# Substitutions in an antibody Fv directed at a MarR family regulator

The target was a MarR family transcriptional regulator from Chloroflexota.

Target sequence: MAQDSIAKTDTQDHIRMWRSFLETHSTVVKYLERRMQEQHSLPLAWWDVLQQLADDPEGRLRMGDLADSVLLTRSGITRLVDRMIVAGLVAREPCPGDRRGYYAVITQLGRDTIEKVGPDHSKDAWEIFLGHITEEEADVLGKVFNRVLTASR

Starting Fv, with heavy (H:) and light (L:) chains each numbered sequentially: VH: QVQLVQSGAEVKKPGSSVKVSCKASGGTPGIYVLNWVRQAPGQGLEWMGGILNLLGRANYAQKFQGRVTITADKSTSTAYMELSSLRSEDTAVYYCARLIIGESEDVTGTMVWGQGTTVTVSS VL: QSVLTQPPSASGTPGQRVTISCSGSSSNIGILLVNWYQQLPGTAPKLLIYDDDERPSGVPDRFSGSKSGTSASLAISGLQSEDEADYYCAAGGDEPFTIVFGGGIKLTVL

Here is the predicted structure of the unmutated complex.
Amino acid sequence: MAQDSIAKTDTQDHIRMWRSFLETHSTVVKYLERRMQEQHSLPLAWWDVLQQLADDPEGRLRMGDLADSVLLTRSGITRLVDRMIVAGLVAREPCPGDRRGYYAVITQLGRDTIEKVGPDHSKDAWEIFLGHITEEEADVLGKVFNRVLTASR
Amino acid sequence: QVQLVQSGAEVKKPGSSVKVSCKASGGTPGIYVLNWVRQAPGQGLEWMGGILNLLGRANYAQKFQGRVTITADKSTSTAYMELSSLRSEDTAVYYCARLIIGESEDVTGTMVWGQGTTVTVSS
Amino acid sequence: QSVLTQPPSASGTPGQRVTISCSGSSSNIGILLVNWYQQLPGTAPKLLIYDDDERPSGVPDRFSGSKSGTSASLAISGLQSEDEADYYCAAGGDEPFTIVFGGGIKLTVL
């Protein structure tokens, strides 16, 4: 009886936490997208691509690997990268031995864009989310998210 | 829907400079290149250079390197092309044209043209 | 430096289908997107086709673009007298956010 009442309370707390997680995610992403568009006219998905490429030691990824690593792109990654190539932020290099494959390569202009946008984006991320979290909370959240992501693969 | 309105016609002497303006109105800003393209009488379109709004970085056709300067003023939504050391061969209609790169999927890849500015270089 | 080549002229009669060509190379048309521009006498160029085969709003569906190998084509079906104009293909150049135009083709409607 007492344990059943506690179990129902724990379920209600988990449901409230789940709803808060979804609302927080939606709110944070919408804020960051709006801010980056306002300050730099840069879609957040383009920022995502630039960061993935810049994180690679050679500044390049095969298109399949890039598609697997980006967090925000729902539409075809190929069309998005083609637009970034027109802007000069990304270049295309052929893959040796794969006539249909290519590397997406960050350009110096792409790196300059990261340098211009990065400080403002970091400030916005701190303002909306990171600045509200203690070191202990960040450690716990990191462990929880890693456990969930590992189990879902 | 962005519209581009250019400054009026100019008559210039050889050796002087001309500065043509291109003011944008309407539409929501996104990522674009503002291009300058000229057309001499009876001739085709010739790209002179462009400026990427994201970084304010300009690139120029080799033929015009050293004579052309492309700038933009975000506060007035106006871009400029200045061509120096004018010759009679520079007599042309000068167009600004905005290539949309990063807005919505429906308008990305499109180009919007200004009405053109006639520059006549004569003694 | 990239080069796009167009014949200097073409002609057709009202109601016909005409095809206007643009020749390039594997390093431009072969891998880059092609735009087409119409220029009526005394006016600024107007975007007719972008991204090889897309029509902007307000362009009739009798205009179509296509690409094969290193060649791009603009087809005009149901040719009308108002289609008499200069037509330019364009693609990116060797450097970022540069443009190379074809020489243009004068279409005459007889």
């Amino acid at each position: 009886m007492a344990q059943d009442s506690i179990a129902k309370t724990d379920t209600q707390d988990h449901i409230r936490m789940w709803r808060s997680f979804l609302e927080t995610h939606s709110t944070v992403v919408k804020y960051l997208e709006r801010r980056m568009q306002e300050q730099h006219s840069l879609p957040l998905a383009w920022w995502d691509v630039l960061q993935q490429l810049a994180d690679d030691p050679e500044g390049r990824l095969r298109m399949g690997d890039l598609a697997d690593s980006v967090l925000l792109t729902r539409s075809g990654i190929t069309r998005l990268v083609d637009r970034m190539i027109v802007a000069g932020l990304v270049a295309r290099e052929p893959c040796p031995g794969d006539r249909r494959g290519y590397y997406a390569v960050i350009t110096q202009l792409g790196r300059d864009t990261i340098e211009k946008v990065g400080p403002d984006h970091s400030k916005d991320a701190w303002e909306i989310f990171l600045g509200h979290i203690t070191e202990e909370e960040a450690d716990v959240l990191g462990k929880v998210f890693n456990r969930v992501l590992t189990a879902s693969r | 829907q962005v519209q581009l309105v250019q400054s009026g016609a100019e008559v210039k002497k050889p050796g002087s400079s001309v500065k043509v303006s291109c003011k944008a109105s309407g539409g929501t800003p996104g990522i674009y290149v503002l291009n300058w393209v000229r057309q001499a009488p009876g001739q085709g379109l010739e790209w002179m250079g462009g400026i990427l709004n994201l970084l304010g970085r300009a690139n120029y056709a080799q033929k015009f390197q050293g004579r052309v300067t492309i700038t933009a003023d975000k506060s007035t939504s106006t871009a400029y092309m200045e061509l120096s050391s004018l010759r009679s061969e520079d007599t042309a209609v000068y167009y600004c044209a905005r290539l949309i790169i990063g807005e919505s999927e429906d308008v990305t890849g499109t180009m919007v043209w200004g009405q053109g500015t006639t520059v006549t270089v004569s003694s | 430096q990239s080069v796009l080549t167009q014949p200097p002229s073409a002609s057709g009669t009202p109601g016909q289908r005409v095809t206007i060509s643009c020749s390039g190379s594997s390093s431009n048309i072969g891998i880059l997107l092609v735009n087409w521009y119409q220029q009526l006498p005394g006016t600024a160029p107007k975007l007719l086709i972008y991204d090889d085969d897309e029509r902007p709003s307000g362009v009739p569906d009798r205009f179509s673009g296509s690409k094969s190998g290193t060649s791009a084509s603009l087809a005009i079906s149901g040719l009308q007298s108002e289609d008499e104009a200069d037509y330019y293909c364009a693609a990116g150049g060797d450097e970022p956010f540069t443009i190379v135009f074809g020489g243009g083709i004068k279409l005459t409607v007889l």

All structures and outcomes described here were computed from predictions of the binding interface, and none was measured.

## CDR-H2 and its neighbouring loops

The first variant combined H:L55D in CDR-H2 with H:L99M in CDR-H3. In the starting design, which served as the parent, H:Leu55 lay against target Leu109 and Lys116, and H:Leu99 grazed target Val86. The pair was predicted to leave binding about unchanged, and the parent was retained. H:Asp55 still met target Leu109 but not Lys116, and the backbone hydrogen bond between H:Leu54 and that lysine was lost. H:Met99 made no consistent contact. The added negative charge therefore found no salt bridge, despite the nearby lysine.

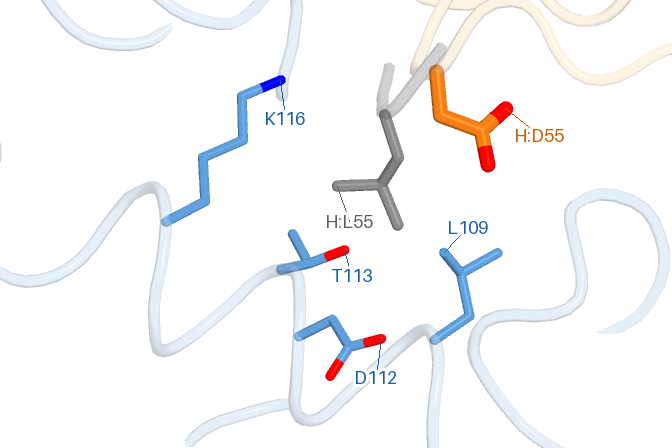
H:L55D is shown with target Leu109, Asp112, Thr113 and Lys116, with the old side chain in gray, the new one in orange and target residues in blue. Here and below, any dashes link polar atoms that lie close in one sampled model; the text goes by what most predictions agree on, which may be fewer bonds.

Next, H:R57Y was examined, replacing a CDR-H2 arginine at the edge of contact with target Leu109. Predicted binding was essentially unaffected, and the substitution was not kept. The tyrosine rested on target Leu109 and hydrogen-bonded to target Asp112, while L:Ile31 gained a backbone hydrogen bond to target Arg92. Why these additions brought no clear benefit was not evident from the contacts.

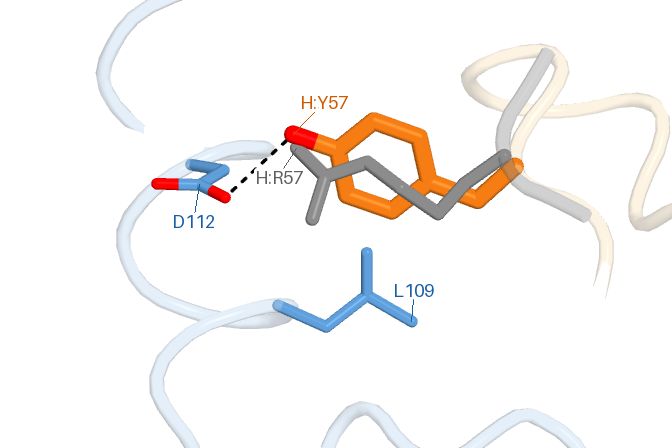
H:R57Y is shown beside target Leu109 and Asp112.

H:L52A in CDR-H2 was paired with L:F97V in CDR-L3. H:Leu52 had made slight contact with target Ala87 and Leu109, and L:Phe97 with target Val86 and Ala87. In the modelled complex, this was a strongly affinity-reducing change. The Fv could no longer be placed reliably on the target. Shrinking both hydrophobic side chains may have removed support for the loops, but their effects could not be separated.

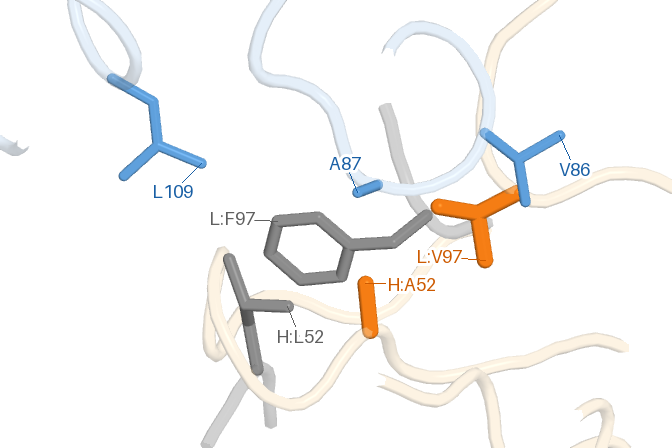
H:L52A and L:F97V are shown with target Val86, Ala87 and Leu109.

H:I31Y altered a CDR-H1 residue nestled against target Leu42, Pro43 and Trp46. Relative to the parent, the variant was predicted to bind far worse. No dependable arrangement of the complex emerged, so the tyrosine's contacts were unknown. A plausible reading is that this nonpolar patch accommodated a compact, branched side chain more readily than a long ring bearing a hydroxyl.

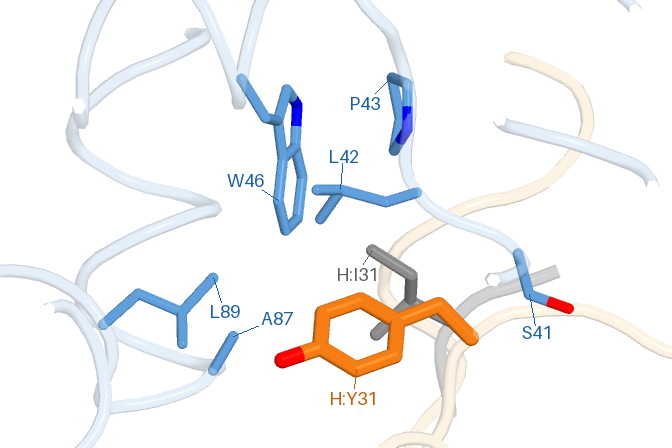
H:I31Y is shown among target residues including Leu42, Pro43 and Trp46.

H:L52Y changed only the leucine that skimmed target Ala87 and Leu109. Against the parent, it was predicted to make the Fv a much poorer binder. The binding geometry was left uncertain. Together with the alanine-containing variant, this suggested a preference for leucine's size and shape, although only tyrosine had been tested alone.

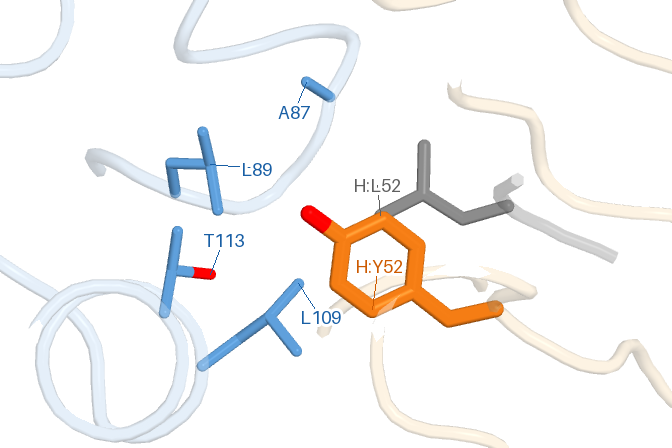
H:L52Y is shown with target Ala87, Leu89, Leu109 and Thr113.

H:R57M and L:F97V were then examined together. The arginine had lightly contacted target Leu109, and the phenylalanine target Val86 and Ala87. Computed binding was diminished by the pair. The model was too uncertain for new contacts to be assigned. Both variants carrying L:F97V had fared worse, consistent with a role for the aromatic ring, but neither isolated it.

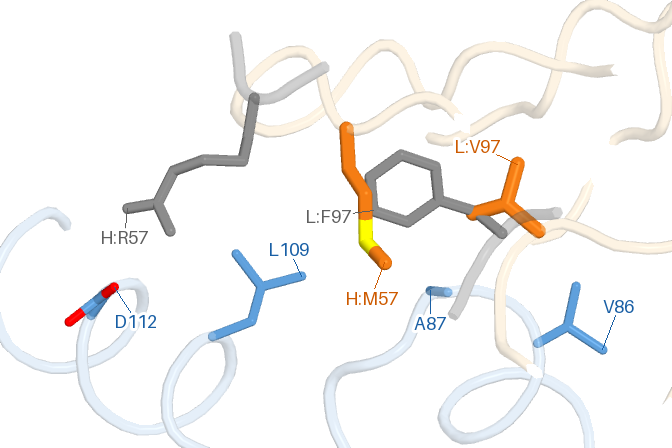
H:R57M and L:F97V are shown with target Val86, Ala87, Leu109 and Asp112.

H:L54W replaced a CDR-H2 leucine that lay on target Leu42 and Leu89 and formed a backbone hydrogen bond with target Lys116. For the Fv in complex with the target, this was predicted to be an affinity-reducing change. No trustworthy binding mode was obtained. The indole may have been too bulky to occupy the leucine's site with the backbone still in position. The starting design remained the parent.

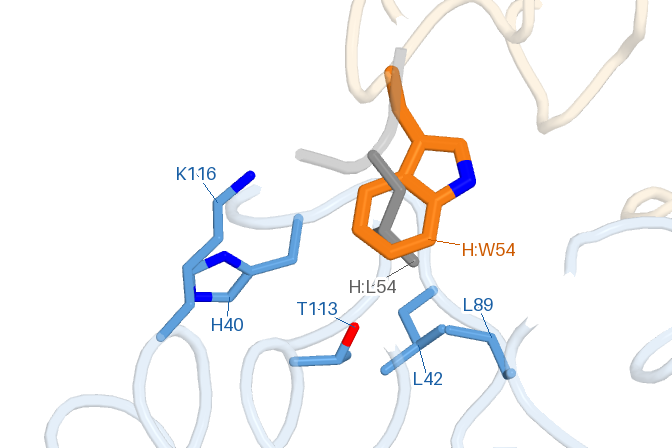
H:L54W is shown among target residues including Leu42, Leu89 and Lys116.

## CDR-H3 at target Trp46 and the Arg83 helix

H:I101T introduced a smaller, polar side chain where isoleucine had contacted target Trp46, Arg83 and Ala87. Relative to the parent, this variant was expected to bind better, and it became the new parent. H:Thr101 hydrogen-bonded to the backbone of target Arg83 and touched target Val86. H:Leu99 also settled against that valine, and L:Ile31 engaged target Arg92 through packing and a backbone hydrogen bond, while the salt bridge from L:Asp51 to target Arg79 was lost. Threonine retains isoleucine's branching and adds a hydroxyl, which may have helped seat the loop on the helix.

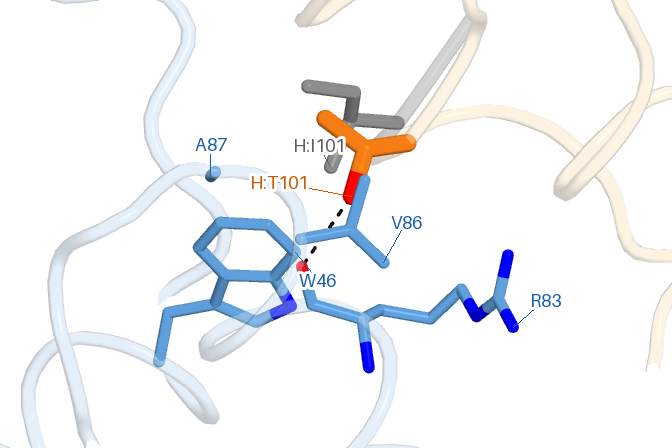
H:I101T is shown with target Trp46, Arg83, Val86 and Ala87.

On this background, H:G102A was combined with L:F97R. H:Gly102 had only brushed target Trp46, whereas L:Phe97 now lay against target Ala87 and Leu109. The pair was predicted to leave the Fv a poorer binder than its parent and was not kept. H:Ala102 had no persistent contact, and L:Arg97 met target Gly88 and Leu109. H:Leu99 and H:Thr101 lost target Val86, which H:Ile100 took up, and H:Thr108 lost target Arg83. The L:Asp51 salt bridge returned, but H:Lys74 approached the like-charged target Lys116. Disturbed CDR-H3 packing and charge repulsion could have contributed, though neither substitution could be singled out.

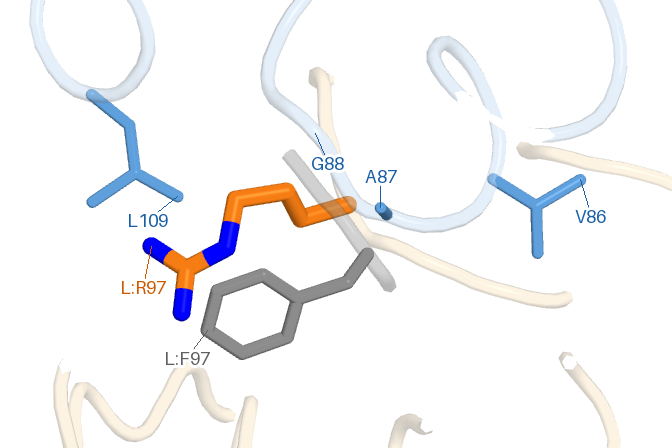
L:F97R is shown with target Val86, Ala87, Gly88 and Leu109.

H:T101I and H:G102Y were made together. They replaced the threonine that engaged target Val86 and the Arg83 backbone, and the glycine beside target Trp46. Modelled binding was enhanced, and this variant became the parent. H:Ile101 contacted target Trp46, Arg83, Val86 and Ala87, and H:Tyr102 lay against target Pro43 and Trp46, although L:Phe97 lost target Ala87. Because H:T101I restored the original residue, only H:Tyr102 distinguished this design from the start, so the gain over the start belonged to it. Its ring probably covered proline and tryptophan surface beyond glycine's reach. Threonine was not tested alongside this tyrosine.

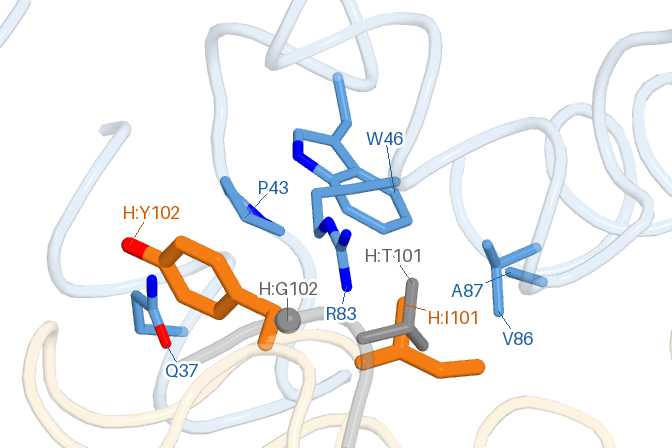
H:T101I and H:G102Y are shown among target residues including Pro43, Trp46, Arg83 and Val86.

H:I101W enlarged the restored isoleucine, which spanned target Trp46, Arg83, Val86 and Ala87. In the computed complex, this was a sharply affinity-reducing change, and it was discarded. The tryptophan kept those contacts except target Ala87, but H:Tyr102 lost target Pro43 and Trp46, and H:Leu99 lost target Val86. H:Pro29 gained a backbone hydrogen bond to target Gln37, H:Ile31 reached target Pro43, and H:Leu54 reached target Thr113. The indole appeared to displace its neighbours at a cost these additions did not repay.

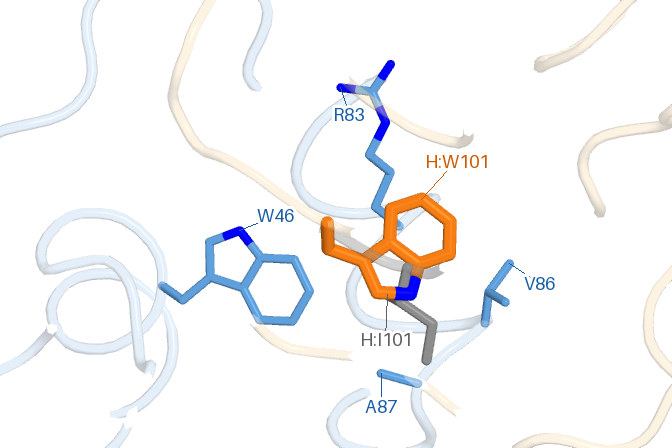
H:I101W is shown with target Trp46, Arg83, Val86 and Ala87.

## CDR-H1, the CDR-H3 flank and CDR-H2

H:I31W replaced the CDR-H1 isoleucine, which in this parent touched target Ser41 and Trp46. Relative to the parent, the variant was predicted to bind much worse. Its position on the target could not be established with confidence. Tyrosine had behaved similarly here, suggesting too little room for a large aromatic side chain.

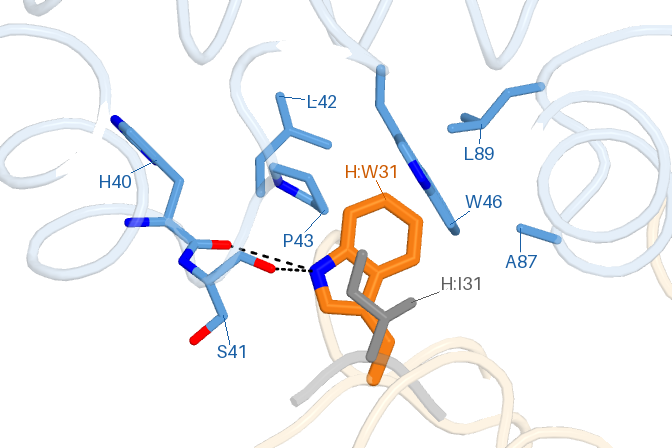
H:I31W is shown among target residues including Ser41, Leu42, Pro43 and Trp46.

H:G109L added a side chain to a CDR-H3 position in marginal contact with target Arg83. Against the parent, it was predicted to make the Fv a better binder, and it was carried forward. H:Leu109 pressed against target Arg83. H:Val107 gained a backbone hydrogen bond to that arginine and contact with target Arg79, whose salt bridge with L:Asp51 re-formed. Arginine's aliphatic stem offers a surface for hydrophobic packing, and replacing a flexible glycine may also have steadied the loop.

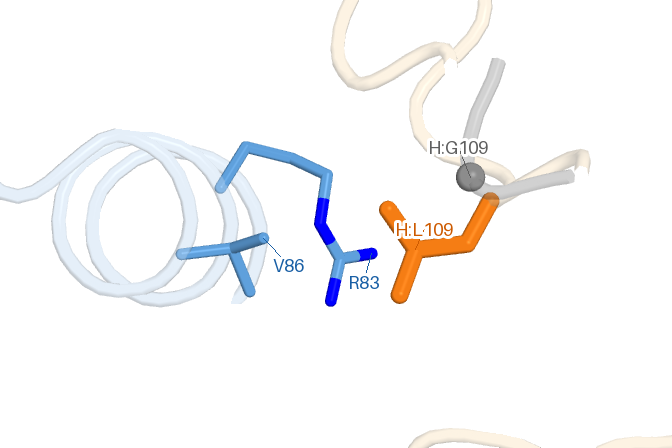
H:G109L is shown beside target Arg83 and Val86.

H:L55F was examined at the CDR-H2 leucine resting on target Leu109 and Lys116. Predicted binding was diminished, and the parent was retained. H:Phe55 contacted target His40, Thr113 and Lys116 but left target Leu109. H:Leu54 gained contact with target Ser41 and lost its backbone hydrogen bond to target Lys116. The earlier variant containing H:L55D had lost that bond without a clear penalty, so separation from target Leu109 or the ring's bulk was the likelier cause.

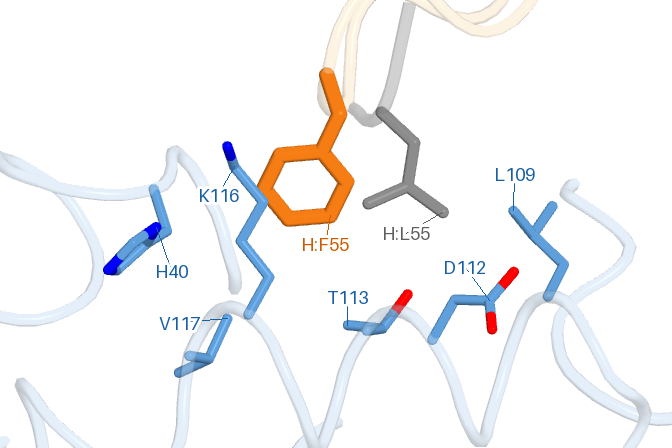
H:L55F is shown among target residues including His40, Leu109, Thr113 and Lys116.

## The interface as a whole

The best design differed from the start by H:G102Y and H:G109L. It was predicted to bind far better than the start, with a confidently modelled interface.

Final Fv: VH: QVQLVQSGAEVKKPGSSVKVSCKASGGTPGIYVLNWVRQAPGQGLEWMGGILNLLGRANYAQKFQGRVTITADKSTSTAYMELSSLRSEDTAVYYCARLIIYESEDVTLTMVWGQGTTVTVSS VL: QSVLTQPPSASGTPGQRVTISCSGSSSNIGILLVNWYQQLPGTAPKLLIYDDDERPSGVPDRFSGSKSGTSASLAISGLQSEDEADYYCAAGGDEPFTIVFGGGIKLTVL

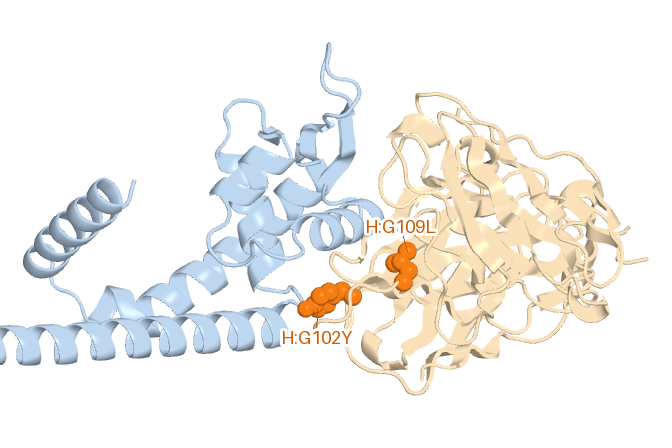
The whole final complex is shown with the target in pale blue, the Fv in pale orange and the side chains that differ from the start as orange spheres.

The predictions favored a largely hydrophobic surface with closely fitted side chains. Target Trp46 was best served by a compact aliphatic residue at H:31 and an aromatic ring at H:102, which also covered target Pro43. The target's Arg83 helix suited a small branched residue at H:101, either threonine or isoleucine, and leucine at H:109, supported by the H:Val107 backbone hydrogen bond. Leucines at H:52, H:54 and H:55 covered the patch formed by target Leu42, Leu89, Leu109 and Lys116, with L:Phe97 alongside. Salt bridges joined H:Arg57 to target Asp112, L:Asp51 to target Arg79 and Arg83, and L:Glu54 to target Arg79, although none was shown to be essential.

The predictions disfavored the aromatic replacements tried at H:31, H:52 and H:101 most strongly, followed by those at H:54 and H:55. Paired substitutions that removed L:Phe97 also fared poorly. Added bulk was favored where glycine had left nearby target surface uncovered, at H:102 and H:109, and disfavored where a ring replaced a leucine or isoleucine already at the interface.